Client: How does a nanobody grip a surface where acidic and basic side chains sit side by side, with hydrophobic patches between them? My target is a PABS domain-containing protein from Cohnella.

Target sequence: MDYGMMQPIAEVRSPHNDIAVYETTQLDGETGKFRCMRFADEDVQGAMDLKNRQRLVLGYQQALVRLLERRDPSFRSLFVIGHGIGSIAGHFRGKTVKVAEIDEMVVELSRRYFDYRDDNVAIGDGRRLLAEEPDRSLDYIVLDAFTSKGTPAHFTTEQFFRLAADKLRPGGALVMNVMGRPRDDRLTEAIGTTLRRAFADVRCYSLPAERNRDRRNMIFCASDAASDFGDAGADLAEVELAEGHVIRDGLAG

Starting nanobody: QVQLQESGGGSVQAGGSLRLSCVASGSILRILTMDWYRQAPGKQRELVAGIFSNGFTDYGDFVKGRFTISRDNAKNTVYLQMDSLKPEDTAVYYCAARARPSPYVDRTYWGHGTQVTVSS

Co-folded model of the target and the binder:
């Protein structure tokens, strides 16, 4: 880490993450004025454009929101697992949005430094909190939980996906952001295969990457019936994943 | 309901000191951030100091080391020690707390404000 190129506004340690808030003039090839939240592993968790504070800055967030709106523009309810700076939940102000976030400091920082104002975030494990929702009550579940080790394992299992399916209304969908590759990625292939155990329609989209071997955002959309996204956008390519293994909860879990 | 009660405001000459206190009471599962804001006539409300649930603090740029925020979690109380006061610090000072009354809800609660007047 080169501390001379970054000047943090805040550096805090929580039981879950080492978190920095900093400003920069360069983000993902764009020149501008950005405030960012980053975990110690150098992944940007969220960014705010200081010249347009309501803008969705990260490309995968723009794509995810577009997919939700094109699939069902009149949806009413959304459960988000993983808060970041609150960009996804904040975009959907006016809908019934609940957020699950395990790291209380992430939420506190999102409010202080990233303008998050909604009163809808529960602190706790997203799988446990989702289980408390009424069955068949949600139009969308968005999984946007990410650690230095990728998507937490208990969110990738057949048992979790069946739980998510139980909480969705007919016609609802689980939408997942995963860091992976469209080919030769054992975990991504396993997630896709495992989703098909719980959902009749599973689509996978890849965002761009500089090199074929680079990890990039992959968005899964899983539902009981075929979805029509229309034109998914030039920044997304639908991919066919190879068959992988089925991921199951451990013996204790 | 969460209620905030401020105390410690008043008048002081420039260069003097004041200590503000704010006690949070009511039905509280957890207090997250506790903050002080101020608002002078004709100006927007601005952050003076905040203290996070883990003890991390931040301050408005104008503070320049003159004020210190602290909290006593056992008493649900936040303090603002204000030293080297200037006439420009004259304002109504508001306590704010982010607190959870229930598992899905965290809300900002505001005190009624206490007047601080610094005369030259």
């Amino acid at each position: 880490m080169d501390y001379g190129m970054m000047q943090p506004i805040a550096e805090v340690r929580s039981p879950h993450n080492d978190i920095a808030v900093y400003e920069t003039t360069q983000l993902d090839g764009e020149t501008g004025k950005f405030r960012c939240m980053r975990f110690a592993d150098e992944d940007v968790q969220g960014a705010m454009d200081l010249k347009n504070r309501q803008r969705l800055v990260l490309g995968y967030q723009q794509a995810l929101v577009r997919l939700l709106e094109r699939r069902d523009p009149s949806f009413r309810s959304l459960f988000v697992i993983g808060h970041g700076i609150g960009s996804i939940a904040g975009h959907f102000r006016g809908k019934t949005v609940k957020v699950a976030e395990i790291d209380e400091m992430v939420v506190e920082l999102s409010r202080r430094y990233f303008d998050y104002r909604d009163d809808n975030v529960a602190i706790g494990d997203g799988r446990r909190l989702l289980a408390e929702e009424p069955d068949r009550s949600l139009d969308y579940i968005v999984l946007d939980a990410f650690t230095s080790k990728g998507t937490p394992a208990h969110f990738t299992t057949e048992q979790f996906f069946r739980l998510a399916a139980d909480k969705l209304r007919p016609g609802g969908a689980l939408v997942m952001n995963v860091m992976g590759r469209p080919r030769d990625d054992r975990l991504t292939e396993a997630i896709g295969t495992t989703l098909r155990r719980a959902f009749a329609d599973v689509r996978c989209y890849s965002l761009p990457a500089e090199r074929n071997r680079d990890r990039r955002n992959m968005i899964f959309c899983a539902s009981d019936a075929a979805s029509d996204f229309g034109d998914a956008g030039a920044d997304l390519a639908e991919v066919e994943l190879a068959e992988g293994h089925v991921i199951r909860d451990g013996l204790a879990g | 309901q969460v209620q905030l009660q401020e105390s410690g405001g008043g008048s002081v000459q420039a260069g003097g000191s004041l200590r503000l206190s704010c006690v949070a009471s009511g039905s509280i599962l957890r207090i997250l951030t506790m903050d002080w804001y101020r608002q002078a006539p004709g100006k927007q409300r601005e952050l003076v100091a905040g203290i996070f649930s883990n003890g991390f603090t931040d301050y408005g740029d104008f503070v320049k080391g003159r004020f210190t925020i602290s909290r006593d979690n056992a008493k649900n109380t936040v303090y603002l020690q204000m030293d080297s006061l200037k006439p420009e610090d004259t304002a109504v000072y508001y306590c704010a707390a982010r607190a959870r009354p229930s598992p899905y809800v965290d809300r900002t609660y505001w005190g009624h404000g206490t007047q601080v007047t610094v005369s030259s």

Consultant: It has to suit each local charge while covering the nonpolar parts. All structures and binding effects here are computed predictions, not measurements. Numbering is sequential along each chain, not by an antibody scheme.

At the start, the binder's CDR1 and CDR2 loops lie against a target helix bearing Glu104, Glu108 and Arg112. CDR3 reaches the target's Arg111, Asp119 and the strand around Val121.

Client: What happens with p.Arg98Asp and p.Tyr104Trp, both in CDR3?

Consultant: Predicted affinity rises, and this design becomes the template for further swaps. Binder Arg98 pairs with the target's Asp119 but also crowds its like-charged Arg111, whereas Asp98 forms a salt bridge with Arg111. Binder Trp104 loses the tyrosine's backbone hydrogen bond to target Val121, but keeps Lys98 and Ala122 and adds Phe79 and Val99. Relieved repulsion and broader packing are both plausible causes.

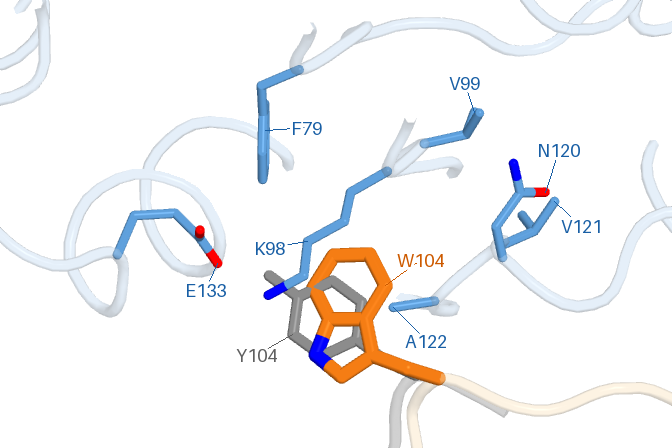
The p.Tyr104Trp swap near target Phe79, Lys98, Val99 and Ala122, with the old side chain gray, the new one orange and target residues blue. The close-ups each come from a single predicted structure, whose polar contacts are dashed; the description keeps to bonds found in a majority of the models.

Client: And p.Val105Gly with p.Asp106Thr, further along that loop?

Consultant: The pair is expected to help, so both join the template. Binder Val105 rests on target Asp119, while Gly105 makes a backbone-to-backbone hydrogen bond with target Val121, which binder Arg100 stops bonding to. Thr106 gives up the aspartate's salt bridge to target Arg111 but retains the packing and backbone hydrogen bond. Glycine's flexibility may let the loop meet the strand, though neither swap is tested alone.

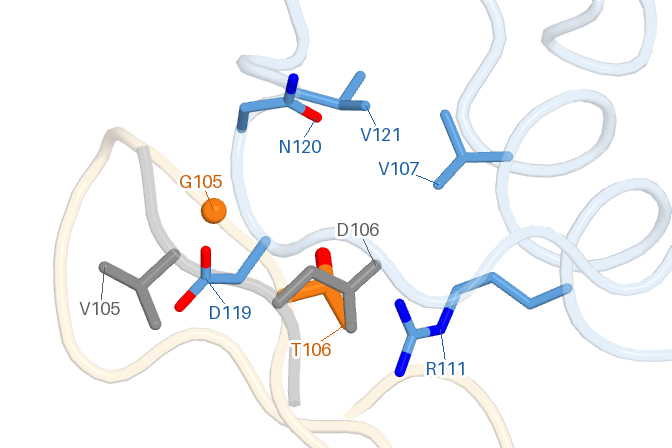
The p.Val105Gly and p.Asp106Thr swaps beside target Arg111, Asp119 and Val121.

Client: What about p.Phe56Tyr in CDR2 with p.Arg100Asn in CDR3?

Consultant: Predicted affinity holds about level, and the template stays. Either ring at binder position 56 covers target Ala10 and Val12. Asn100 only grazes target Val121, where arginine leans on Ile123, but binder Arg30 takes up that Ile123 contact. New hydrogen bonds also reach the backbone of target Arg13 and Asp119, so gains and losses may cancel.

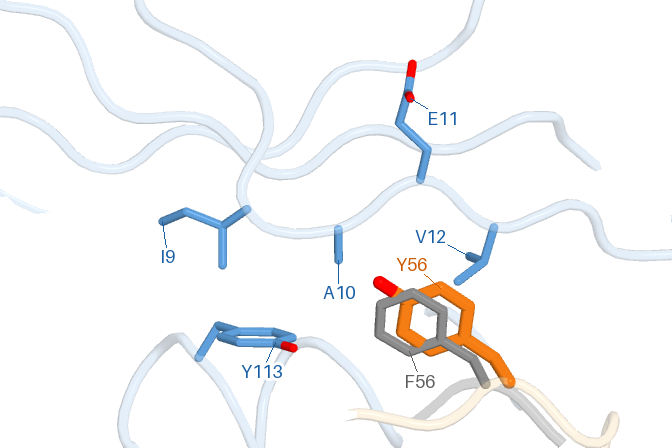
The p.Phe56Tyr swap near target Ala10 and Val12.

Client: How does p.Pro103Leu fare?

Consultant: It is expected to make little difference and is not kept. The CDR3 proline only skims the target, while leucine settles against its Ala122 and Leu129. However, binder Gly105 loses its bond to target Val121, which may offset the added hydrophobic contact.

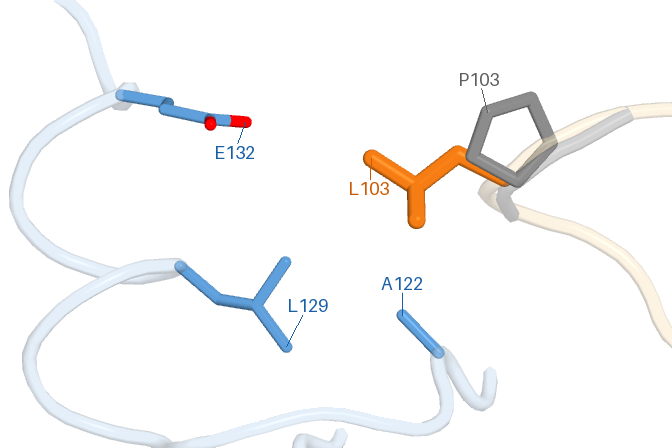
The p.Pro103Leu swap near target Ala122 and Leu129.

Client: Suppose CDR2 gains a hydroxyl, through p.Phe52Tyr?

Consultant: That design is predicted to bind much more weakly, so phenylalanine stays. Both rings lie against the target helix at Met105, Glu108, Leu109 and Arg112, and binder Asn54 even gains a hydrogen bond to the target's Arg13 backbone. The contacts don't explain the drop. Perhaps the spot is too snug and nonpolar for a hydroxyl, which is costly to bury without a partner.

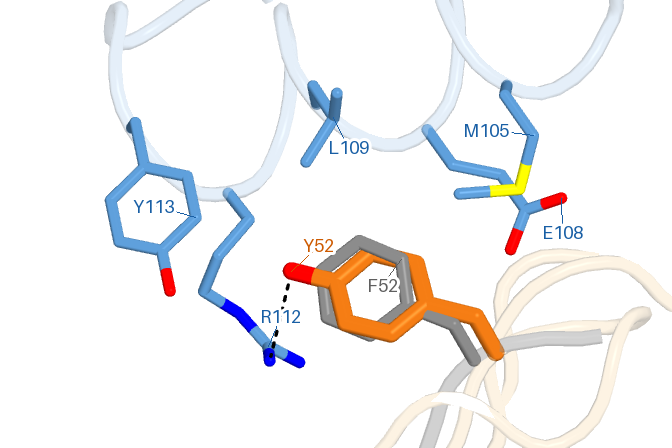
The p.Phe52Tyr swap among target Met105, Glu108, Leu109 and Arg112.

Client: What does p.Arg107Gln do in CDR3?

Consultant: Predicted affinity hardly moves, and the template keeps arginine. Its salt bridge to target Asp119 becomes a hydrogen bond from glutamine, which still rests on that residue. A neutral polar partner seems sufficient here.

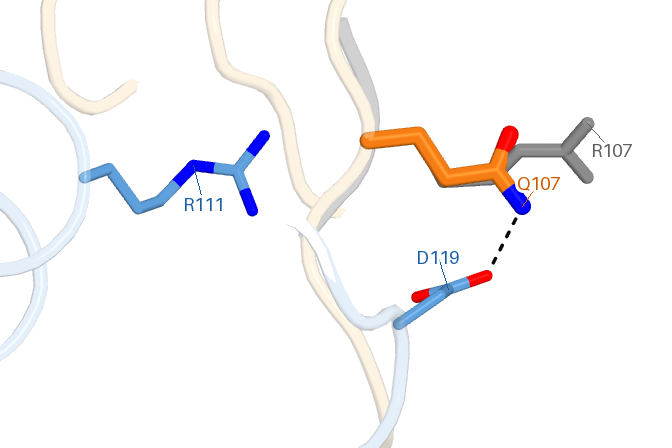
The p.Arg107Gln swap near target Arg111 and Asp119.

Client: And p.Trp104Ser together with p.Thr106Leu?

Consultant: Those swaps are expected to hurt and are dropped. Binder Trp104 spans target Phe79, Lys98, Val99 and Asn120 through Ala122, whereas serine makes no lasting contact. Leu106 still touches target Arg111 but lacks threonine's backbone hydrogen bond to it, and binder Gly105 lets go of target Val121. Lost packing and lost hydrogen bonds could both contribute.

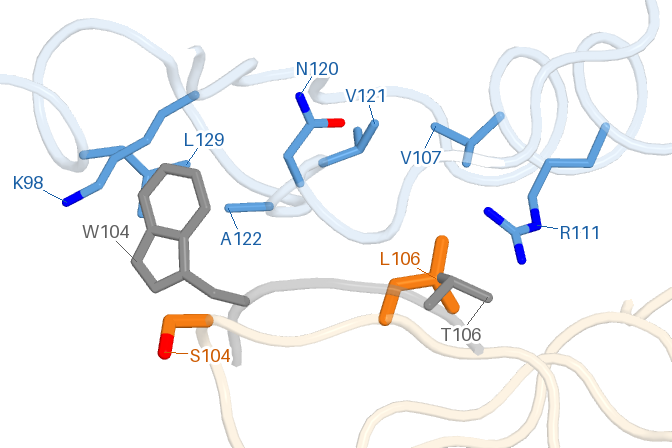
The p.Trp104Ser and p.Thr106Leu swaps near target Lys98, Arg111, Val121 and Ala122.

Client: What if those positions take p.Trp104Tyr and p.Thr106Glu?

Consultant: Predicted affinity falls sharply, leaving the template unchanged. Binder Tyr104 holds target Lys98, Val121 and Ala122 but misses Phe79, Val99 and Asn120. Glu106 lies against target Arg111 without a salt bridge or the former backbone hydrogen bond. Since this pair fares worse than the serine and leucine pair, ring size alone is unlikely to explain it. An unpaired acid near the target's Asp119 may add a penalty.

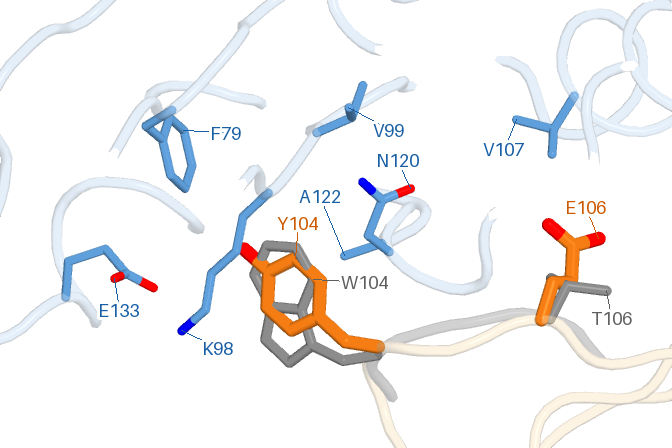
The p.Trp104Tyr and p.Thr106Glu swaps near target Phe79, Lys98, Val99 and Val107.

Client: How about p.Phe52Leu with p.Asp98Ser?

Consultant: The design is predicted to bind far more weakly and is set aside. Binder Leu52 keeps only Glu108 of the phenylalanine's partners on the target helix. Ser98 just brushes target Arg111, so that salt bridge disappears, although binder Arg100 gains one with target Glu104. Either loss could be responsible.

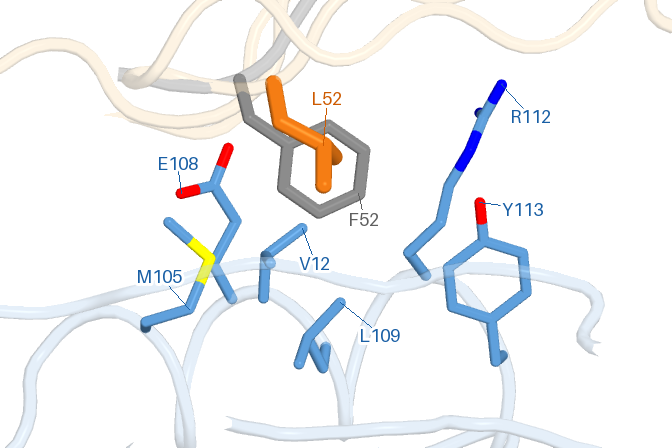
The p.Phe52Leu swap near target Met105, Glu108, Leu109 and Arg112.

Client: What comes of a larger ring in CDR2, p.Phe56Trp?

Consultant: Predicted affinity is essentially unchanged, so the template retains phenylalanine. Tryptophan covers the same target Ala10 and Val12 and adds a hydrogen bond to the Glu11 backbone, while binder Asn54 bonds to target Arg13. Such bonds may merely replace bonds to water. The position appears to accept any of the three rings tried.

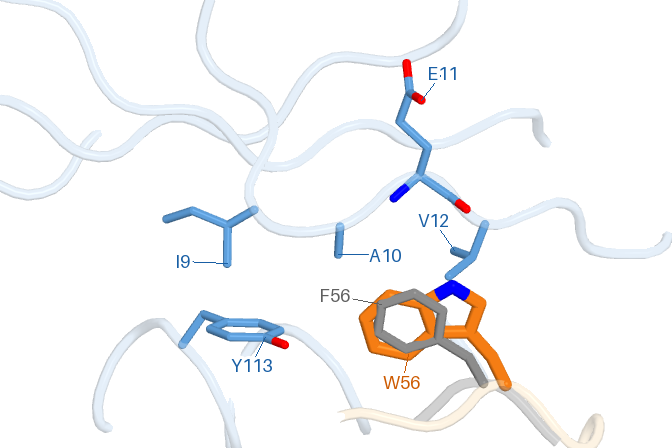
The p.Phe56Trp swap near target Ala10, Glu11 and Val12.

Client: And p.Pro101Val in CDR3?

Consultant: This design is predicted to bind more tightly and becomes the template. Neither proline nor valine makes a steady contact with the target, so the contacts offer no explanation. Removing proline's backbone constraint might help the loop settle, but that is an inference.

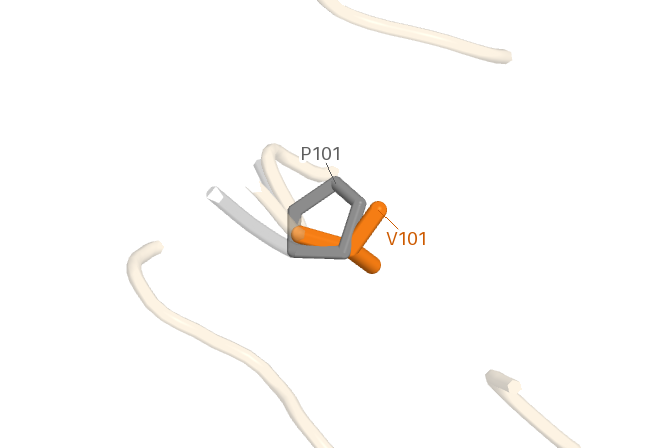
The p.Pro101Val swap, with no target residue near enough to be drawn.

Client: What follows from p.Leu32Val in CDR1 with p.Thr106Asp?

Consultant: Predicted affinity falls, and neither is carried forward. Binder Leu32 touches target Glu104 and Glu108, but the shorter valine reaches only Glu108, and neighboring Thr33 loses a hydrogen bond to that glutamate. In this template, binder Thr106 packs against target Arg111 and bonds through backbone to both Arg111 and Asp119. Aspartate keeps only the bond to Arg111. A new salt bridge from binder Asp98 to target Arg117 apparently does not compensate.

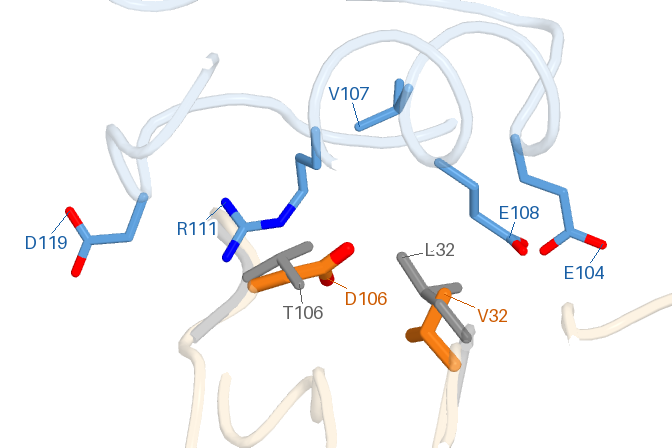
The p.Leu32Val and p.Thr106Asp swaps near target Glu104, Glu108, Arg111 and Asp119.

Client: What about two conservative swaps, p.Asp58Glu in CDR2 and p.Thr106Ser?

Consultant: They are expected to hurt, so the template stands. Binder Glu58 preserves the salt bridge to target Arg112 and the hydrogen bond to Tyr113, and Ser106 preserves threonine's contacts. The visible loss is the binder's framework Leu47 against target Arg112. The longer acid may shift that arginine, or threonine's methyl group may steady CDR3, but the contacts don't settle it.

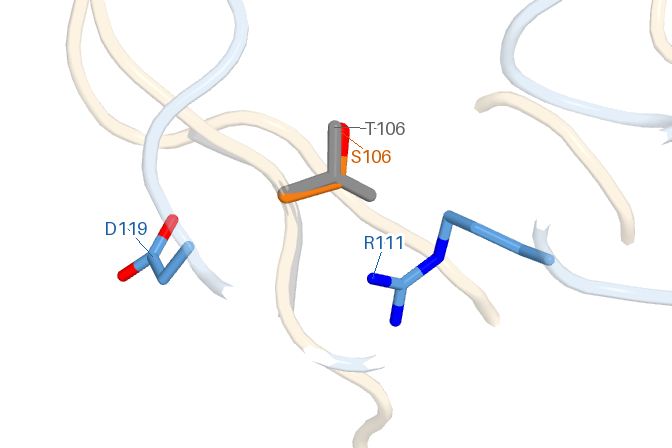
The p.Thr106Ser swap beside target Arg111 and Asp119.

Client: What does a positive charge do, with p.Phe52Arg?

Consultant: Predicted affinity falls steeply, and the swap is discarded. The modelled complex has no reliable arrangement, so there are no new contacts to describe. Arginine could in principle pair with target Glu108, but it would replace a ring lying on Met105 and Leu109 and bring like charge toward Arg112. All three replacements fit the idea that this spot favors a flat, nonpolar ring.

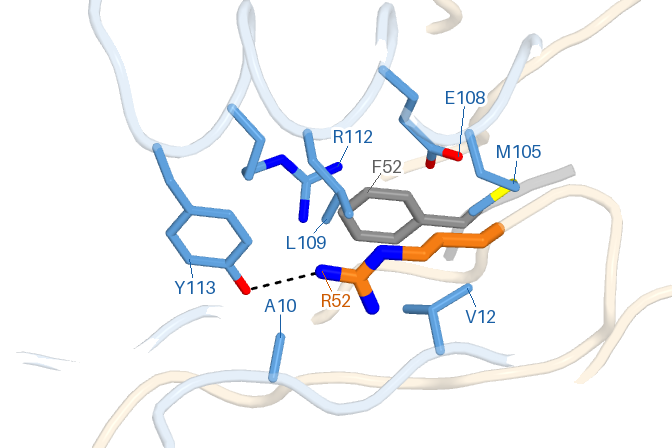
The p.Phe52Arg swap near target Met105, Glu108, Leu109 and Arg112.

Client: And two aromatic swaps, p.Asp58Tyr and p.Thr106Trp?

Consultant: They are expected to hurt badly and are not adopted. Binder Tyr58 touches target Arg112 but loses the salt bridge and the Tyr113 hydrogen bond, and binder Asp35 and Leu47 also release Arg112. Trp106 covers target Val107, Arg111 and Ile123 at the cost of threonine's backbone bonds. Added bulk seems a poor trade for these polar links.

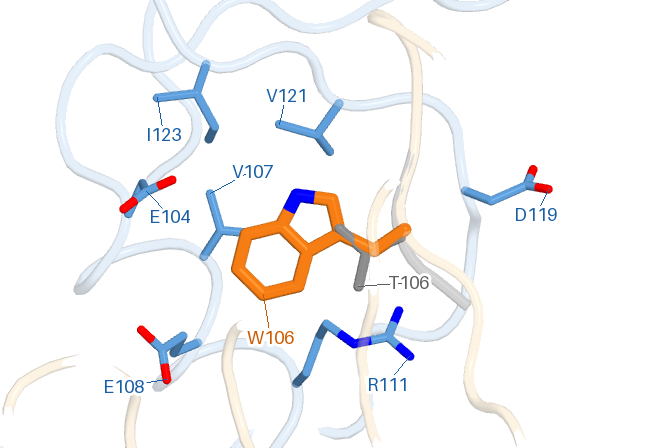
The p.Thr106Trp swap near target Val107, Arg111 and Ile123.

Client: What happens with p.Gly105Val and p.Thr106Asp, which restore the starting residues?

Consultant: Much weaker binding is predicted, and the template stays. Binder Val105 rests on target Asp119 instead of bonding to Val121, and Asp106 keeps only faint contacts. Binder Trp104 gains backbone bonds to target Asn120 and Val121, seemingly too little to make up the difference. This supports glycine and threonine as a pair, without separating their contributions.

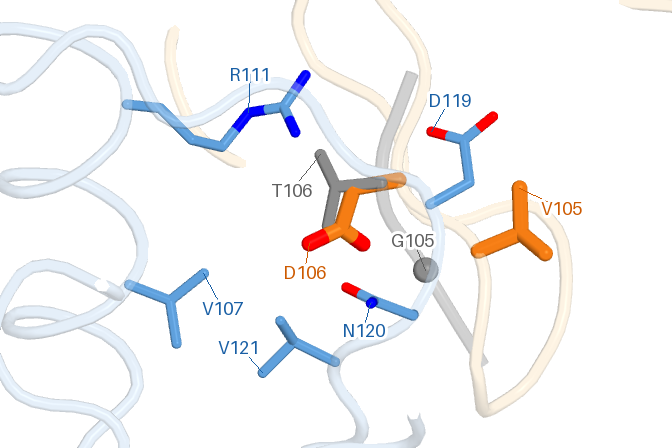
The p.Gly105Val and p.Thr106Asp swaps near target Arg111, Asp119 and Val121.

Client: Which design comes out best overall?

Consultant: The one carrying p.Arg98Asp, p.Pro101Val, p.Tyr104Trp, p.Val105Gly and p.Asp106Thr, all in CDR3. It is predicted to bind far more tightly than the start, with a confidently modelled interface.

Final nanobody: QVQLQESGGGSVQAGGSLRLSCVASGSILRILTMDWYRQAPGKQRELVAGIFSNGFTDYGDFVKGRFTISRDNAKNTVYLQMDSLKPEDTAVYYCAADARVSPWGTRTYWGHGTQVTVSS

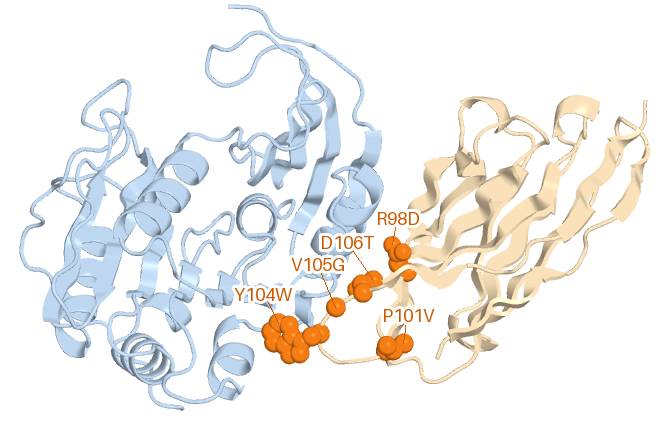
The whole final complex, with the target pale blue, the binder pale orange and side chains that differ from the start as orange spheres.

Client: So what does this target want from a binder?

Consultant: Along the target helix, the predictions favor binder Phe52 over Met105 and Leu109, Asp35 and Asp58 paired with Arg112, and Asp98 paired with Arg111. Binder Leu32, Thr33 and Ser53 meet the helix's glutamates. In CDR3 they favor a broad ring, Trp104, over the target's Phe79 and Val99 patch, followed by small, neutral Gly105 and Thr106 making backbone hydrogen bonds. Valine is preferred to proline at binder position 101, while positions 56, 100, 103 and 107 tolerate the swaps tried.

The clearest thing to avoid is replacing binder Phe52, even with tyrosine. The predictions also disfavor shrinking Trp104, altering Asp58 and putting acidic or bulky side chains at position 106, though that evidence comes from paired swaps.